User: What is the target, and where does the binder sit on it? Here are the sequences.

Target: MDTSVVEKNSTTTTVILTELAAHQVKEAMVLEGAQGQALRVGVKGGGCSGLQYLLDFAETPLEDDLVDEQHGVKLFIDPFSAEQLSGTVIDFVDDLNGTGFKFENPNVSNSCGCGNSCNCG

Starting antibody Fv: VH: QITLKESGPTLVKPTQTLTLTCTFSGFSLDSPLVEVSWIRQPPGKALEWLASIRRKDRKFNNPSLKSRLTVTKDTSKNQVVLTMTNMDPVDTATYYCARILLFFPYNGEFSVWGQGTLVTVSS VL: DIQMTQSPSSLSTSVGDRVTITCRASQGIDYELAWYQQKPGKAPKLLIYAASYLKSGVASRFSGSGSGTDFTFTISSLQPEDVATYFCQQALSYPFTFGQGTKLEIK

The two are predicted to dock like this:
């Protein structure tokens, strides 16, 4: 097995994945057949608050990805997204008001906790 | 492997009550990540979402069908049951059960479908 | 309810051609849009979710774009096996609603 890629393990302060959110990510990986992959966390423009949060599964990091691991979940975050998501807490909610991943981003004035999507203000 | 399969009558008469069962495997309705839904398609027409159910008996019904729909579950048998009252010939359709994975950005998308069952409403 | 208006209703074109189908929501749905392929007698198959994300196992010639109310589905180079009906679905809120579909044929 030949691994020539040098991982950058930058910081644990970029994004915080709660224990409950990590558990649900692992469950989602099982349901999608993505066990052993990493969670890609990112942002792009155009959502309700001007940024749309992205969660996806990825097998390998891209060049310059920040690589982290929390609660047994490997995280890949591109440098632009890492800057935008600095200090963000990713939690999971499942109550009468909604179900899904919730992003608490201190770099914006709102958070998303709606039952359909985590990209609403 | 995730599978869903619809079962029930294929012919009903007007005014009768339709009962369909969705039997699934590869996931549990005790998971907060899953929602099982009923969707129908009249021949040659658009799909119409009917009802959904999640864990803790959380349910959603299409308001256009008012009180005609009841969705229930038996988690131990991996089954979801649709009951639709007062059937009419316009309700002739292929009925599907499908699963939503409640994972961003998968919210609200039907990623796994049963094969469907055609229900004909005729005298 | 959020109405989904799809255009065109049918399309006949040649193998290798670029296919474009549009979908418009009656109100903003951010990126909460899915595209499905349905062949006769079969259940729908999810191709694209969240407007632009390709479902695992789906050919790369399929793509989607858009946000808010205006969305586009593209087949970059039509293949014979792509003959089907394609439709969009808003995934933002109950009741989930679907476009009426675009029947795609090869001339």

Reply: The target is an FeS cluster biogenesis domain-containing protein. The site spans a helix including Q24 to E32, neighbouring strands and nearby loops. H: and L: mark the binder's heavy and light chains, unprefixed residues are the target's, and numbering is sequential along each chain.

At the start, H:L33 and H:L101 lie against the helix, and H:F103 sits among hydrophobic residues including L39, L55, F57 and F101. H:R55 forms a salt bridge with D94, while H:R99 and L:K55 pair with E32. All structures and effects of changes here are inferred from computed predictions, not measured.

User: Tighter or looser binding after H:F104Y?

Reply: Tighter, by prediction. This CDR-H3 phenylalanine rests on L55, whereas tyrosine only grazes E32, L55 and D56. The binder shifts, gaining a salt bridge from H:R58 to D94 and hydrogen bonds from H:Y106 to the Y53 backbone and from the L:A50 backbone to Q52, though L:Y31 leaves K44. The benefit may come from that resettling. The change is kept.

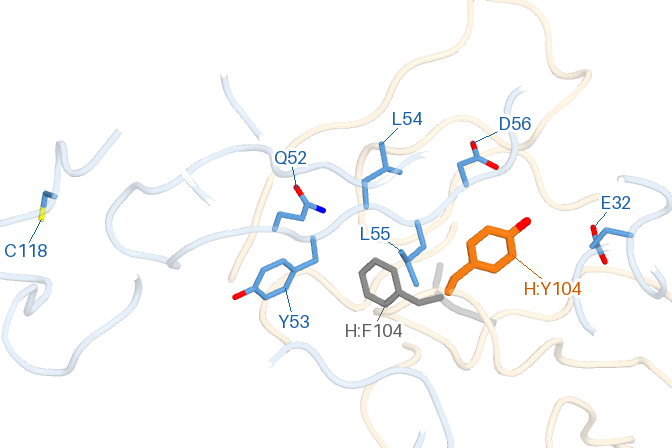
H:F104Y near E32, L55 and D56, with the old side chain gray, the new one orange and target residues blue. Throughout, dashed lines are the polar contacts of just the one model drawn; the text counts only contacts that most of the models share.

User: Would H:L102F with H:P105V bind any differently from the best design so far?

Reply: Yes, more strongly in the prediction. Both CDR-H3 positions keep their partners: T99 for H:F102, and Y53, L54, L55 and the target's F103 for H:V105. H:Y106 loses its hydrogen bond to the Y53 backbone. The new side chains may fit the same surfaces better, but neither can be credited alone. Both carry forward.

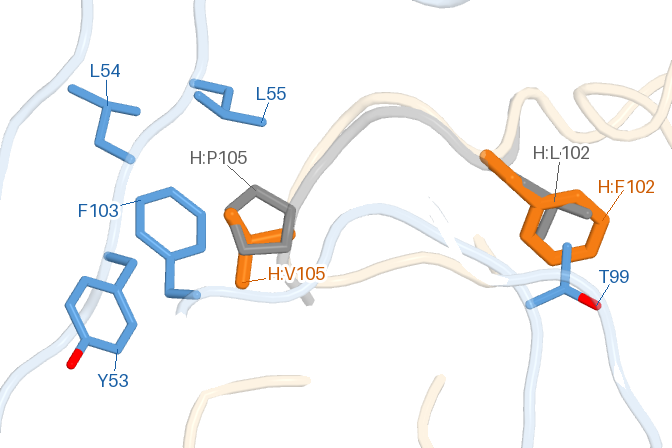
H:L102F and H:P105V with the target's Y53, L54, L55, T99 and F103.

User: Thinking about H:F103K with L:Y53S. Worth it?

Reply: Probably not; binding is predicted to fall sharply. H:F103 nestles among A28, L39, L55, D56, F57 and F101, while lysine lies against E32 and pairs with D56. In CDR-L2, serine gives up the tyrosine's contact with K44 and only brushes L54. The binder moves too. Vacating the hydrophobic pocket plausibly costs more than a salt bridge returns, though either change could contribute.

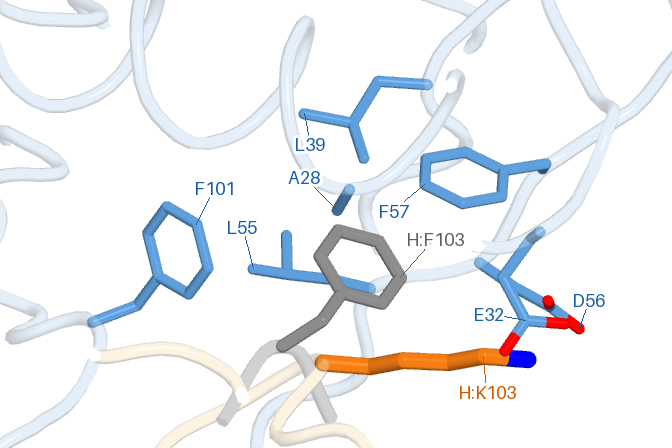
H:F103K with E32, L55, D56, F57 and F101.

User: Tell me if H:V34A compromises binding.

Reply: Yes, predicted binding is severely compromised. This CDR-H1 valine makes only glancing contact with L31, yet with alanine the binder cannot be placed reliably. So light a contact doesn't explain the loss; valine may instead support the binder's own loops.

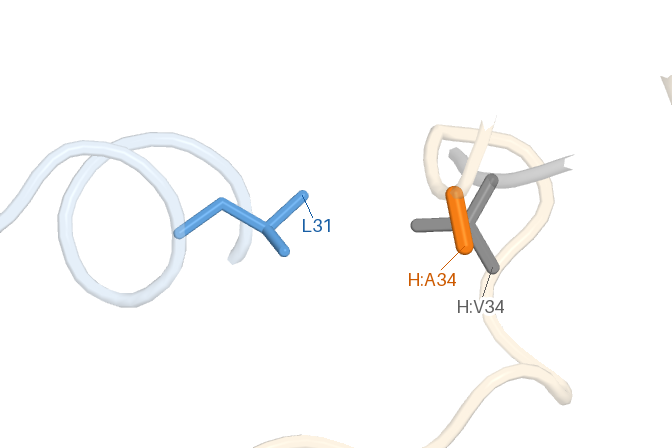
H:V34A beside L31.

User: Is H:F103L deleterious to binding?

Reply: Yes, it is predicted to be highly deleterious. Leucine still reaches L55, F57 and F101, but not A28, L39 or D56. The binder shifts, and H:V105 comes away from Y53, L54 and L55. This round isolates the position, and suggests that hydrophobicity is not enough: the pocket seems to need phenylalanine's size and flat shape.

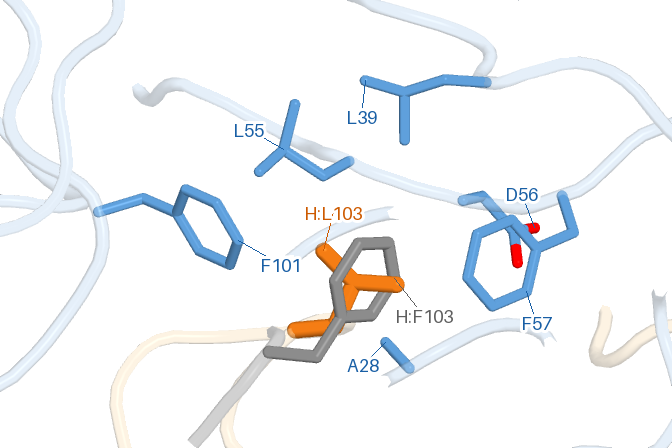
H:F103L amid A28, L39, L55, D56, F57 and F101.

User: Claim: H:L33H binds better than the best design so far. Agree or disagree?

Reply: Disagree; it is expected to bind far worse. This CDR-H1 leucine lies across Q24, E27, A28, L31 and F92. Histidine keeps most of these, loses E27, reaches F101 and hydrogen-bonds to the side chain and backbone of Q24. Those bonds may not repay the cost of taking a polar ring out of water onto a largely nonpolar patch.

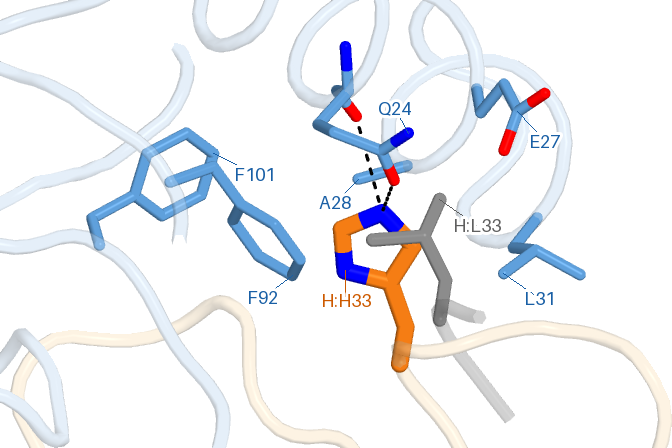
H:L33H with Q24, E27, A28, L31, F92 and F101.

User: Tighter or looser after H:F103Y with L:Y53M?

Reply: Much looser, as modelled. H:Y103 retains A28 and F57 and hydrogen-bonds to E32, but loses L39, L55, D56 and F101. L:M53 leaves K44 and L54 and merely skims D56, and the binder repositions. The added hydroxyl may draw the ring out of its pocket, although the methionine's share cannot be separated.

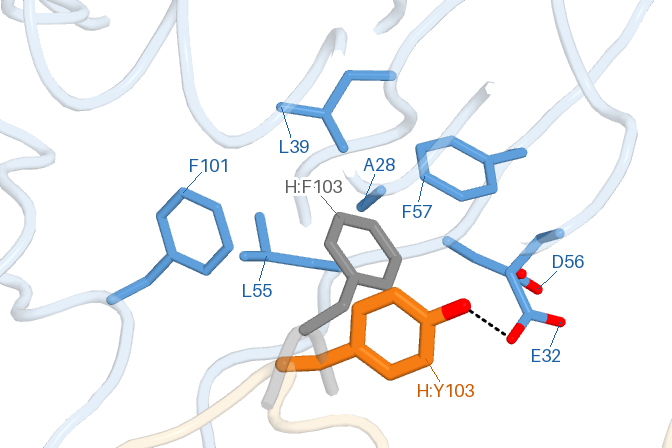
H:F103Y with A28, E32, L39, F57 and F101.

User: Would H:F103E with L:K55N make any difference to binding?

Reply: Yes, computed binding is far weaker. No trustworthy arrangement of the complex emerges, so the new contacts are unknown. Glutamate would bring a negative charge to a greasy pocket flanked by E32 and D56, and asparagine cannot keep the salt bridge from L:K55 to E32. Either could hurt.

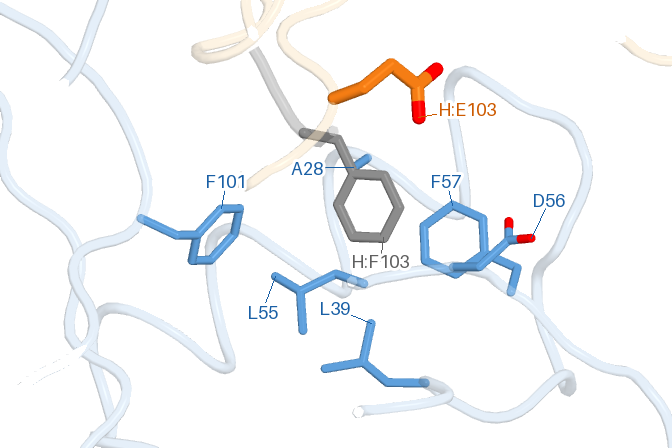
H:F103E with L39, L55, D56, F57 and F101.

User: Thinking about H:F103L together with H:Y104L. Worth it?

Reply: Probably not; a large drop is predicted. H:L103 again reaches only L55, F57 and F101. In the best design so far, H:Y104 hydrogen-bonds to E32 and leans on D56; leucine trades those for L54 and L55. H:F103L fares very poorly alone, and the neighbouring leucine does not rescue it.

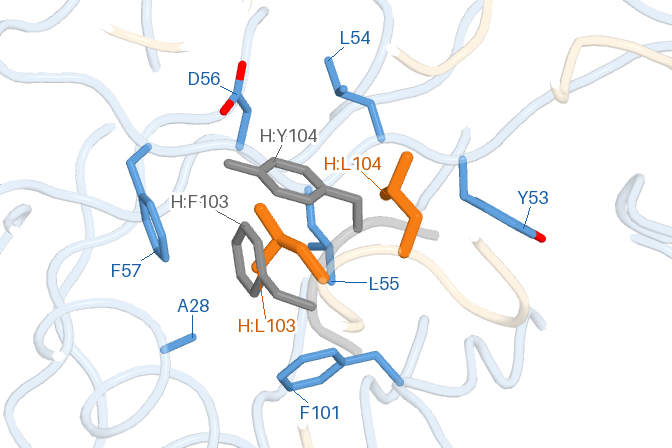
H:F103L and H:Y104L with L54, L55, D56, F57 and F101.

User: Tell me if H:V34F with H:R54S compromises binding.

Reply: Yes, heavily, according to the prediction, which finds no dependable placement for the binder. Serine removes the CDR-H2 arginine that hydrogen-bonds to T99, and phenylalanine adds bulk where valine just brushes L31. Alongside the alanine result, this suggests that H:V34 is about the size that fits, but this round doesn't isolate it.

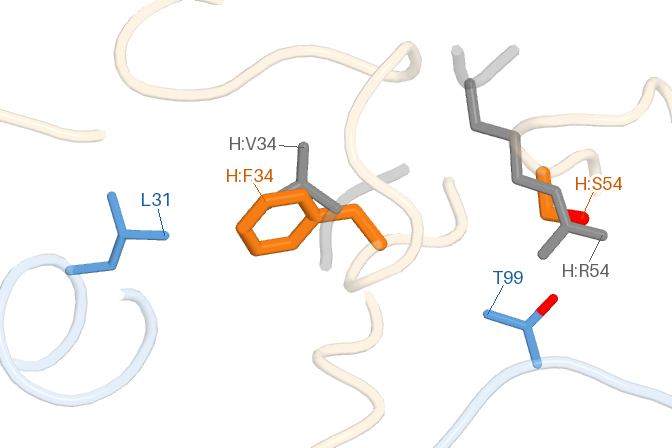
H:V34F and H:R54S with L31 and T99.

User: Is H:R54H with H:L101M deleterious?

Reply: Yes, strongly so in the prediction. H:R54 bonds to T99 and H:L101, in CDR-H3, rests against L31 and E32; neither replacement holds a lasting contact. The binder shifts, H:L33 leaves Q24, and H:R58 lets go of D94 and the D95 backbone. The disturbance spreads beyond the changed positions, with no telling which starts it.

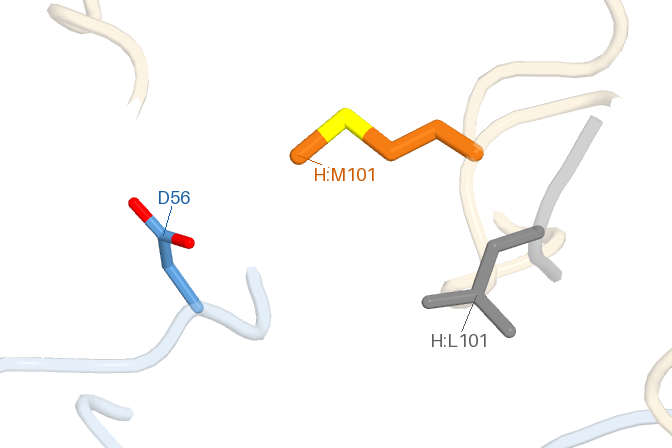
H:L101M with D56, the old binder overlaid on the new pose.

User: Claim: H:F27S with H:R58N makes a better binder. Agree or disagree?

Reply: Disagree; modelled binding is worse. In CDR-H1, phenylalanine and serine alike only graze L31. H:R58, in CDR-H2, pairs with D94 and hydrogen-bonds to the D95 backbone, while the shorter, neutral asparagine engages neither. New contacts from H:V34 to L31 and H:V105 to S117 don't compensate. Losing the arginine is the more visible explanation, though H:F27 could matter for loop shape.

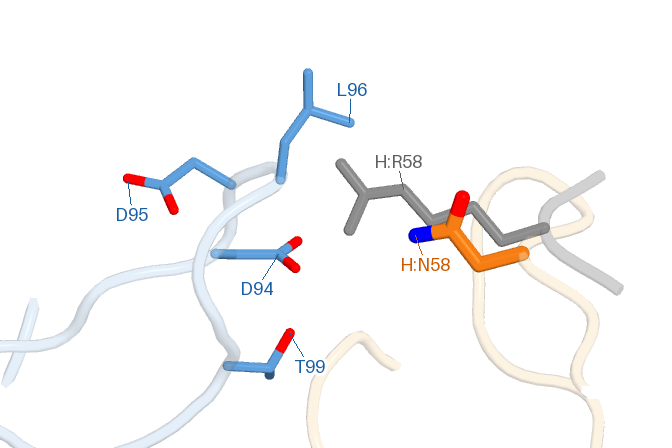
H:R58N with D94, D95, L96 and T99.

User: Tighter or looser after H:Y104L with H:Y106G?

Reply: Far looser, by prediction. Leucine loses the hydrogen bond to E32 and only skims L55 and D56, and glycine gives up the tyrosine's contact with Q52. H:R54 and H:F102 also leave T99, and H:L33 leaves L31. Removing both rings may slacken CDR-H3, particularly as glycine adds backbone freedom.

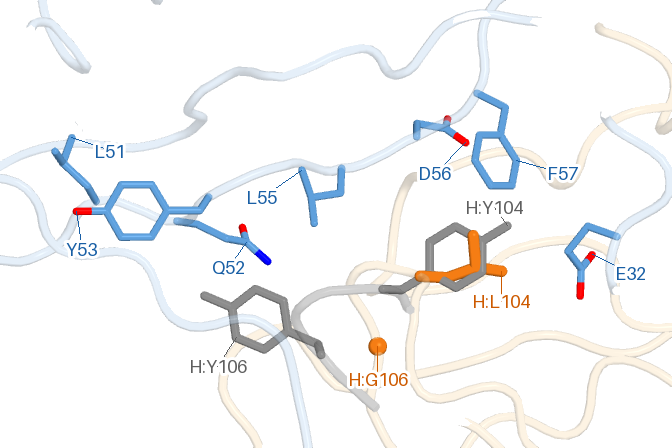
H:Y104L and H:Y106G with E32, Q52, L55 and D56.

User: Would H:P32H with H:F103V bind any differently?

Reply: Yes, it is expected to bind much more weakly. The CDR-H1 proline touches F92 and D94; histidine keeps F92, adds Q24 and hydrogen-bonds to D94. Valine reaches only A28 and F57 in the pocket, and H:V105 loses L54. An underfilled pocket is the likely cause, as with leucine, though histidine may contribute.

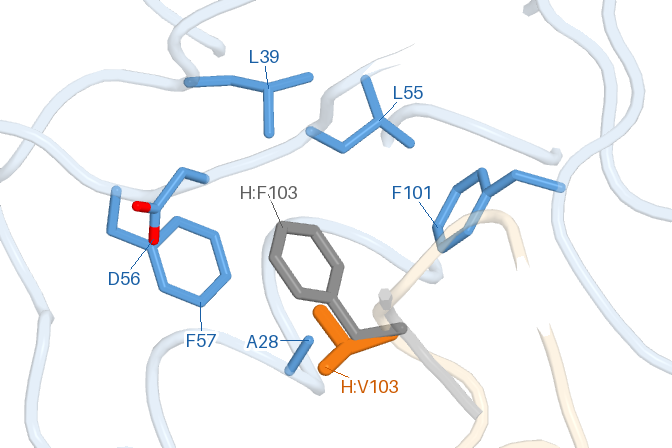
H:F103V with A28, L39, L55, F57 and F101.

User: Thinking about H:N107D with L:Y49R. Worth it?

Reply: Probably, yes. A gain in binding is predicted. The framework residue L:Y49 hardly reaches L55 and D56, whereas arginine forms a salt bridge with D56, although L:K55 loses its own with E32. In CDR-H3, neither H:N107 nor H:D107 makes a stable target contact. The new charge pair is a plausible source of the gain, but an indirect effect of the aspartate remains possible. Both changes are kept.

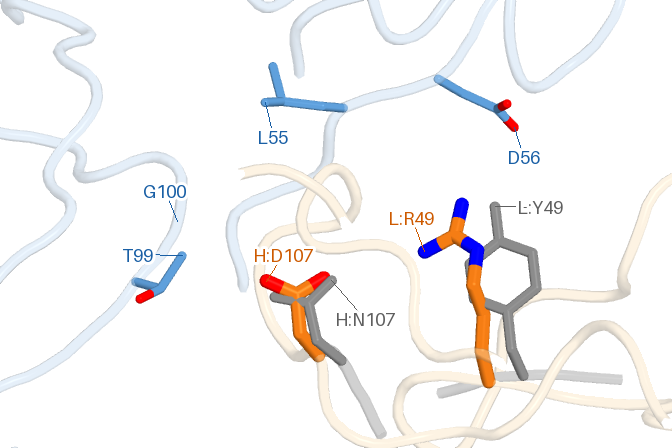
L:Y49R and H:N107D with L55, D56, T99 and G100.

User: Tell me if H:R58L with H:F102H compromises binding.

Reply: Yes, predicted binding drops below that of the newly updated design. Leucine loses the arginine's hold on D94 and D95, and histidine leaves T99 for a faint touch on F101. The hydrogen bonds from H:R54 to T99 and H:Y104 to E32 also go. This again suggests that the acidic patch favors arginine, though neither round replacing H:R58 tests it alone.

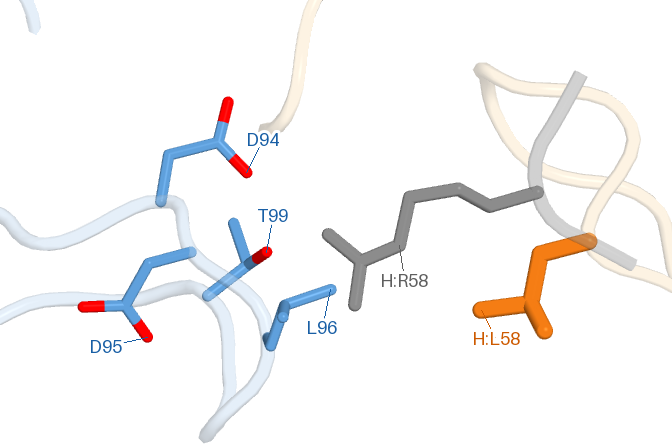
H:R58L with D94, D95, L96 and T99.

User: Is H:L101Y with H:F103L deleterious?

Reply: Yes, the computed loss is large. H:Y101 touches A28 and E32 where leucine touches L31 and E32, and H:L103 retains only L55. The binder shifts, and H:Y104 parts from E32 and D56. A ring added nearby apparently cannot stand in for the one taken from the pocket.

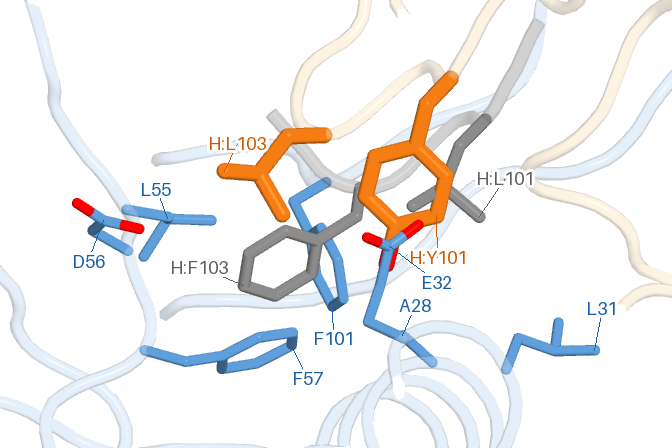
H:L101Y and H:F103L with A28, L31, E32, L55 and F57.

User: Which design is best overall, and what does this target want from a binder?

Reply: The best carries H:L102F, H:F104Y, H:P105V, H:N107D and L:Y49R. It is predicted to bind far better than the start, with a confidently modelled interface.

Final design: VH: QITLKESGPTLVKPTQTLTLTCTFSGFSLDSPLVEVSWIRQPPGKALEWLASIRRKDRKFNNPSLKSRLTVTKDTSKNQVVLTMTNMDPVDTATYYCARILFFYVYDGEFSVWGQGTLVTVSS VL: DIQMTQSPSSLSTSVGDRVTITCRASQGIDYELAWYQQKPGKAPKLLIRAASYLKSGVASRFSGSGSGTDFTFTISSLQPEDVATYFCQQALSYPFTFGQGTKLEIK

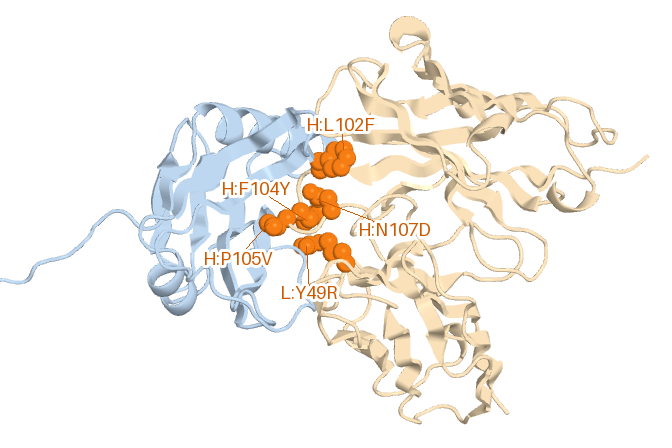
The whole final complex, with the target pale blue, the binder pale orange and side chains that differ from the start as orange spheres.

The predictions favor a hydrophobic centre: H:F103 filling the pocket lined by A28, L39, L55, F57 and F101, and H:L33 against the helix and F92. Single changes support both, along with keeping H:V34 and choosing H:Y104, which ends up hydrogen-bonded to E32. Paired changes give less direct support to nonpolar H:L101 on the helix, H:F102 on T99, H:V105 along Y53 to L55, and the aromatic H:Y106 and L:Y53 on the strands.

Around that centre, they favor long, positive side chains facing the acids: H:R55 and H:R58 at D94, H:R99 at E32 and L:R49 at D56, with H:R54 bonding to T99. The case for H:R55 and H:R99 rests on contacts alone.

They disfavor smaller, charged or hydroxyl-bearing replacements for H:F103, histidine in place of H:L33, and trimming H:V34. Here, a new hydrogen bond or salt bridge is not expected to pay for disturbing the hydrophobic centre.